# Antibody variants against ribosomal protein mL53

The target is large ribosomal subunit protein mL53 from Chytridiomycetes: MLKYLDKIVVNFAPLSPKSRSARAFMQQLITDGNRVSNPKCNVVINMSDAVPKPFVEAFYTNKATLKLDTETLTAAEIAKDVNRLSKRLQLEEDIAQSG

We start from this antibody Fv: VH: QVQLVQSGAEVKKPGSSVKVSCKASGYISSKFLIHWVRQAPGQGLEWIGYIISKLGLLEYNQKFKDKATITADESTNTAYMELSSLRSEDTAVYYCARILVTSNYWGQGTLVTVSS VL: DIQMTQSPSTLSASVGDRVTITCSASSSVLLVHWYQQKPGKAPKLLIYTTYDLQSGVPARFSGSGSGTEFTLTISSLQPDDFATYYCHQDLYPPWTFGQGTKVEVK

Every structure and binding effect here is computed rather than measured.

## HC S30->G

Numbering runs sequentially along each chain; HC and LC mark the antibody's heavy and light chains, and unmarked residues are the target's. HC S30, in CDR-H1, has no lasting target contact. With glycine, predicted binding is about the same. It only grazes I95 and A96, so our starting design remains the reference.

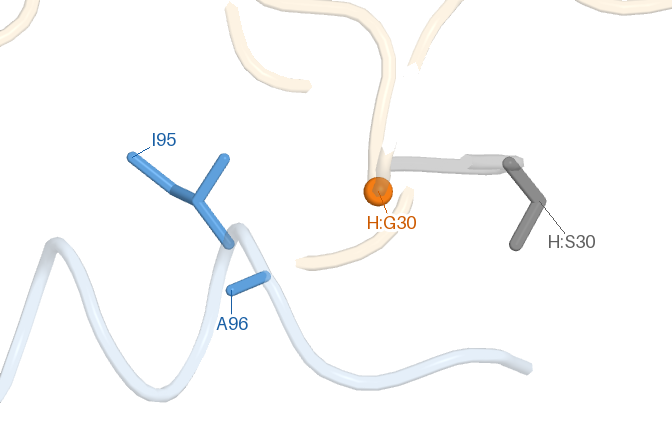
HC S30->G near I95 and A96, with the old binder overlaid on the new pose: old side chain gray, new orange, target blue. In every panel, a dashed line is a polar contact in that particular model; the description keeps to bonds found in a majority of the models.

## HC S30->G, HC L100->Y and LC L30->Y

Now pair that glycine with two tyrosines. HC L100, in CDR-H3, rests against E92, and LC L30, in CDR-L1, against D81 and R84. This variant is a poorer predicted binder. HC Y100 adds I95 and A96, while LC Y30 meets L66 and hydrogen-bonds to D81's backbone. However, HC V101 loses its backbone hydrogen bond to E92, and LC T49 leaves A64. Perhaps the rings displace their neighbors.

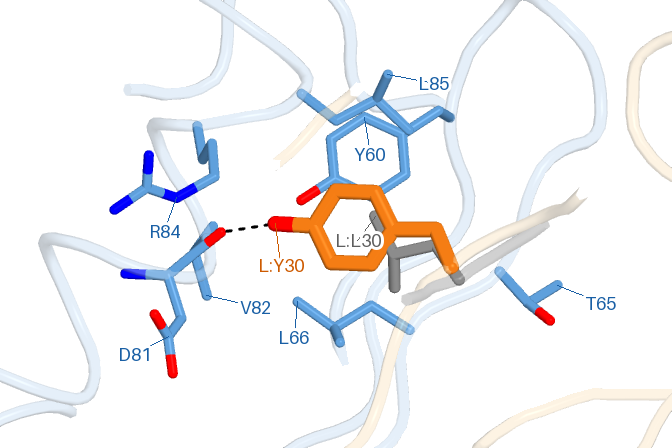
LC L30->Y near L66, D81 and R84, with the old binder overlaid on the new pose.

## HC I28->L, HC L33->P and LC L30->K

In CDR-H1, HC I28 has no steady contact and HC L33 brushes I95; LC L30 lies against D81 and R84. The result is a far poorer predicted binder, with no reliable pose. Proline might distort the loop, or R84 might repel lysine, but we cannot separate the changes.

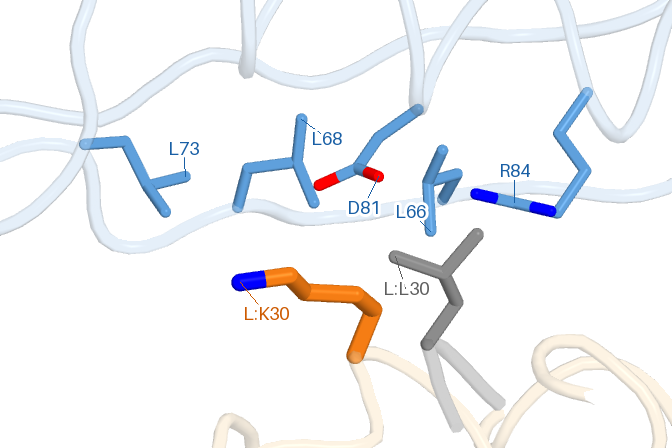
LC L30->K near L66, D81 and R84.

## HC K31->L

HC K31 hydrogen-bonds to D94's backbone and leans on I95. Leucine makes a poorer predicted binder. It touches I95 and S98, but its side chain cannot donate a hydrogen bond, which probably explains the cost.

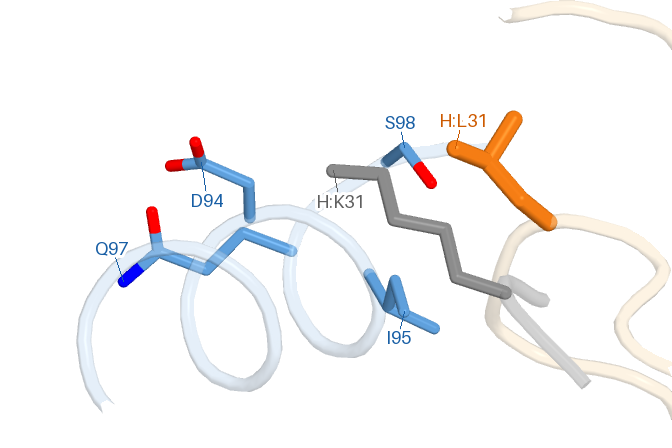
HC K31->L near D94, I95 and S98.

## LC L91->K

In CDR-L3, LC L91 sits against R84 and R88. With lysine we get a much poorer predicted binder and no trustworthy pose. A positive charge between two arginines is a plausible cause.

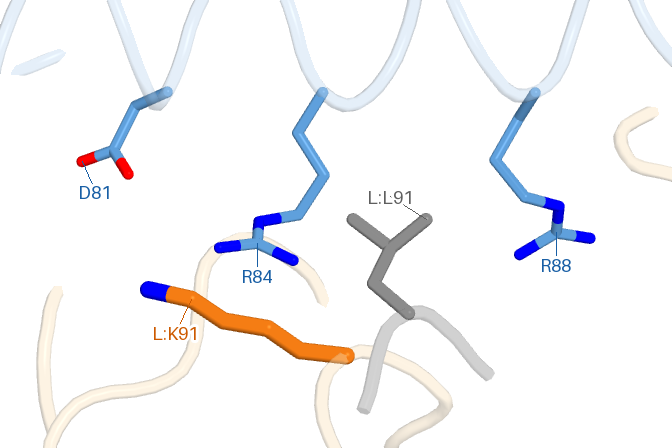
LC L91->K near D81, R84 and R88.

## HC I28->T, HC S30->T and LC Q54->K

None of these residues, two in CDR-H1 and one in CDR-L2, steadily touches the target. Predicted binding hardly moves. Only HC T30 finds a partner, A96, and the reference stays.

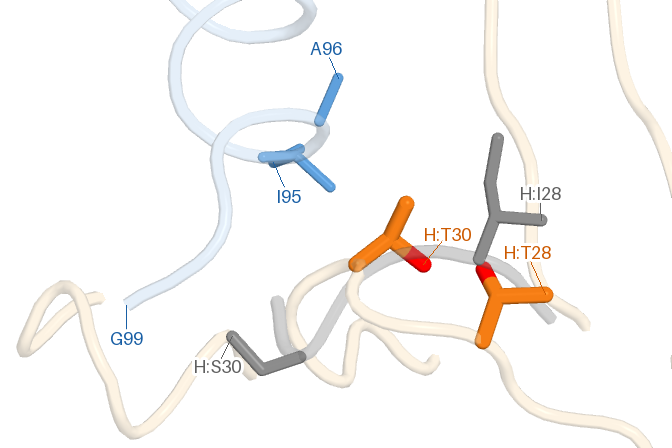
HC I28->T and HC S30->T near I95, A96 and G99.

## HC I52->M

HC I52, in CDR-H2, packs against I95. Methionine gives a far poorer predicted binder, without a dependable pose. Both are hydrophobic, so isoleucine's compact, branched shape may be what matters.

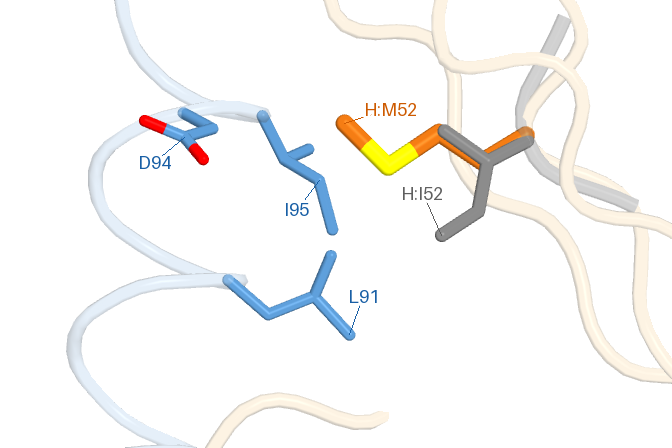
HC I52->M near target L91, D94 and I95, overlaid on the earlier design's pose.

## HC F32->L

Back in CDR-H1, HC F32 makes no steady target contact. This variant is a better predicted binder and becomes the reference. Leucine makes no steady contact either, but HC V101 now reaches L85. The effect may be indirect, through how the loops settle.

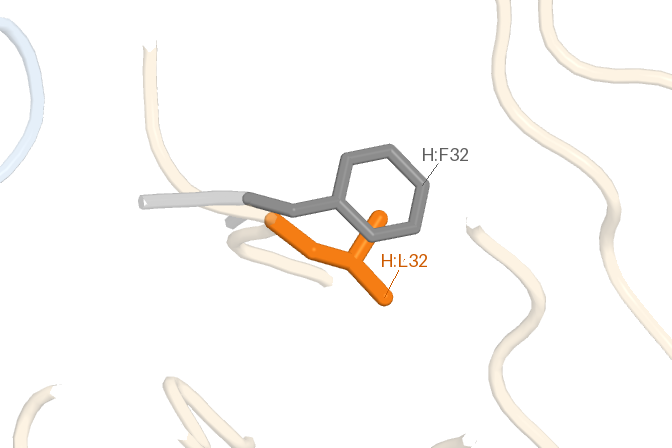
HC F32->L, with no target residue close enough to draw.

## LC L31->N

LC L31, in CDR-L1, lightly touches L66 and L85. Asparagine leaves a far poorer predicted binder with no reliable pose. A polar amide likely suits those two leucines badly, however light the original contact.

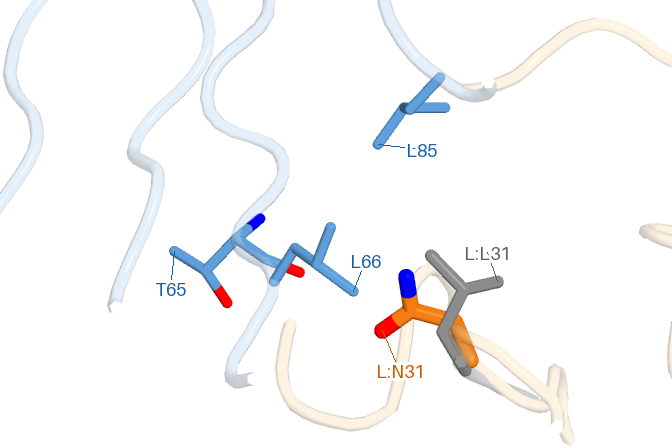
LC L31->N near T65, L66 and L85, overlaid on the earlier design's pose.

## HC L57->I, LC D52->L and LC W95->P

HC L57, in CDR-H2, grazes target L91. LC D52, in CDR-L2, hydrogen-bonds to T65's backbone, and LC W95, in CDR-L3, lies against R88. Together the changes make a better predicted binder, and all three carry forward.

HC I57 still grazes target L91, LC L52 packs on K63, and LC P95 has no steady contact. Elsewhere, LC L30 gains L66 and LC Y92 hydrogen-bonds to D81, while some contacts go, including HC V101 with L85. Leucine may suit the hydrocarbon stem of K63, but no single change can take the credit.

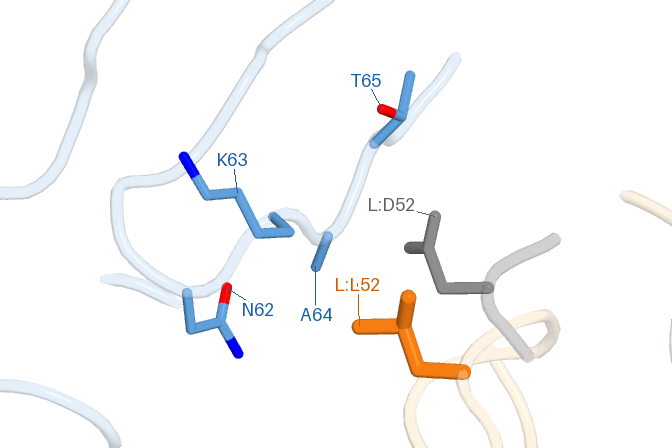
LC D52->L near K63, A64 and T65.

## HC S29->K

HC S29, in CDR-H1, skims Q97 and S98. Lysine yields an essentially equal predicted binder. It only skims S98, and although HC L55 picks up D94, we keep the reference.

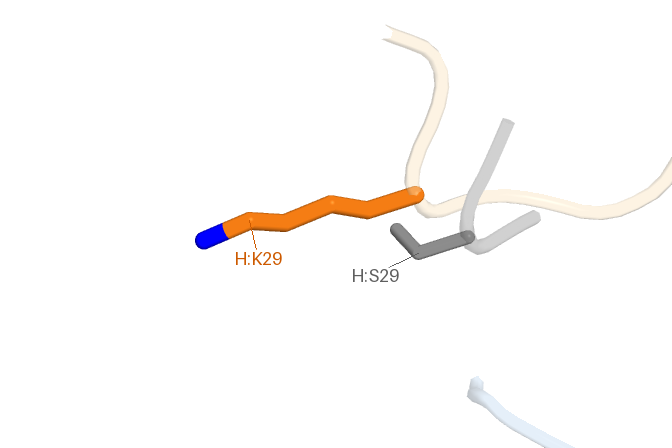
HC S29->K, with no target residue close enough to draw.

## HC V101->L, LC Y51->N and LC Y92->F

HC V101, in CDR-H3, contacts R88 and L89. LC Y51, in CDR-L2, brushes T65, while LC Y92, in CDR-L3, hydrogen-bonds to D81 and rests on R84. We get a better predicted binder, and it becomes the reference.

HC L101 keeps both contacts, packs on E92 and hydrogen-bonds to it through the backbone. LC N51 still brushes T65, LC F92 keeps R84 without the D81 bond, and LC L31 settles against L85. The longer HC leucine may fit the helix better, though it is not tested alone.

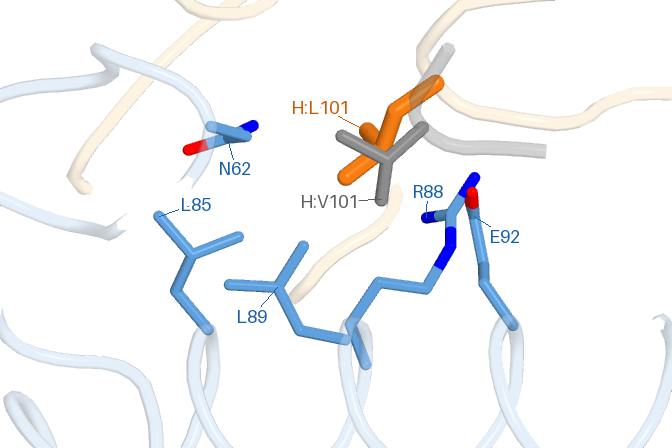
HC V101->L near R88, L89 and E92.

## HC L55->F, LC L30->P and LC L52->I

HC L55, in CDR-H2, grazes target L91, D94 and I95. LC L30 contacts L66, D81 and R84, and LC L52 contacts K63 and A64. This combination is a far poorer predicted binder.

HC F55 packs on target L91 and I95, but LC P30 trades D81 and R84 for L85, and LC I52 loses steady contact. HC K31 also swaps its hold on D94 and I95 for a bond to S98. Those losses probably outweigh the new packing.

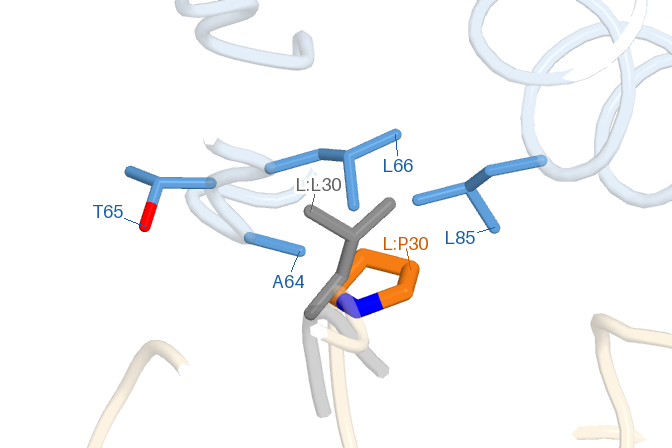
LC L30->P near L66 and L85, with the old binder overlaid on the new pose.

## HC K31->F, HC Y50->H and HC L101->N

HC K31 hydrogen-bonds to the backbones of D94, I95 and Q97. HC Y50, in CDR-H2, brushes target L91, and HC L101 spans R88, L89 and E92. The variant is a poorer predicted binder.

HC F31 touches I95 and S98 without those bonds, and HC H50 has no steady contact. HC N101 bonds to E92 but gives up R88 and L89, while HC I52 loses target L91 and I95. Both the missing bonds and the lost packing may contribute.

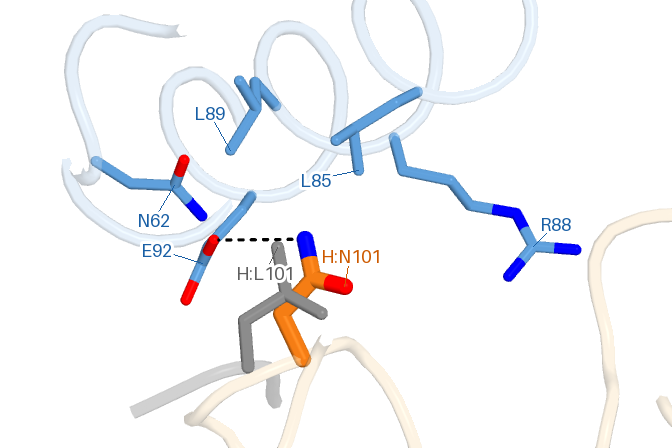
HC L101->N near R88, L89 and E92.

## LC L30->F

LC L30 sits against L66, D81 and R84. Phenylalanine makes a poorer predicted binder. It reaches L68 but leaves R84, as does the backbone hydrogen bond from LC L91. LC L31 also loses L66, and HC L101 loses L89. Leucine's shape seems to fit better: every variant replacing it fares worse, though only this one isolates the position.

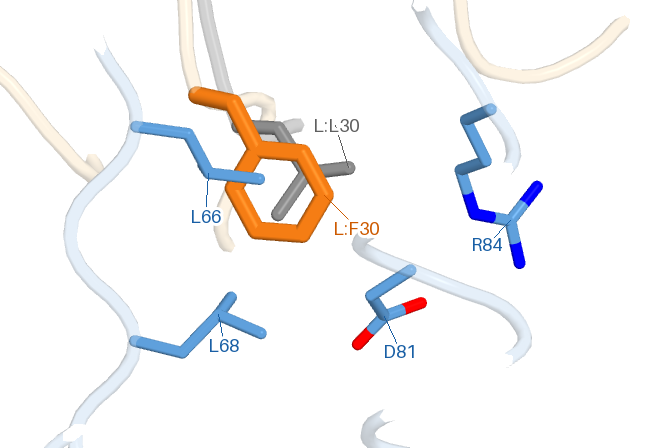
LC L30->F near L66, L68, D81 and R84.

## What this target wants

The best design carries HC F32->L, L57->I and V101->L, with LC Y51->N, D52->L, Y92->F and W95->P. It is a far better predicted binder than the start, with a confidently modelled interface.

Its sequence is: VH: QVQLVQSGAEVKKPGSSVKVSCKASGYISSKLLIHWVRQAPGQGLEWIGYIISKLGILEYNQKFKDKATITADESTNTAYMELSSLRSEDTAVYYCARILLTSNYWGQGTLVTVSS VL: DIQMTQSPSTLSASVGDRVTITCSASSSVLLVHWYQQKPGKAPKLLIYTTNLLQSGVPARFSGSGSGTEFTLTISSLQPDDFATYYCHQDLFPPPTFGQGTKVEVK

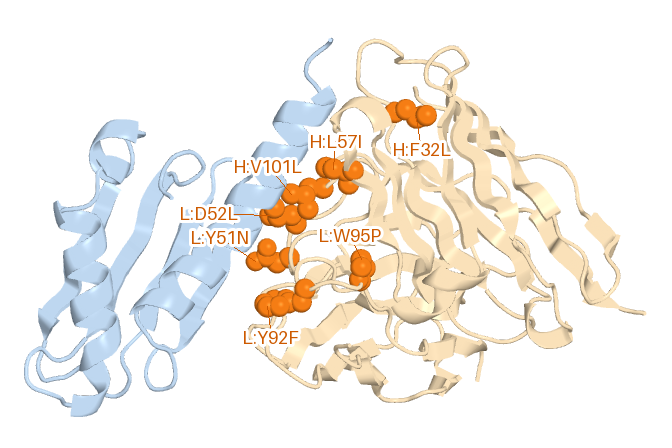
The final complex, with the target pale blue, the binder pale orange and changed side chains as orange spheres.

The predictions favor aliphatic side chains along the target's helix and neighboring strand: LC L30 against L66, D81 and R84, LC L31 against L66 and L85, LC L91 against R84, and HC I52 against target L91 and I95. HC L101 on R88, L89 and E92 and LC L52 on K63 and A64 fit that pattern, though both arrive with other changes. Leucine is also favored over phenylalanine at HC 32, without direct contact.

Polar anchors complete the modelled interface: HC K31 bonds to the backbone around D94, and LC D90 forms a salt bridge with R88. HC 29 and 30 tolerate the changes tried. The predictions argue against lysine between R84 and R88, an amide at LC 31, a ring at LC 30, methionine at HC 52, and giving up the lysine at HC 31.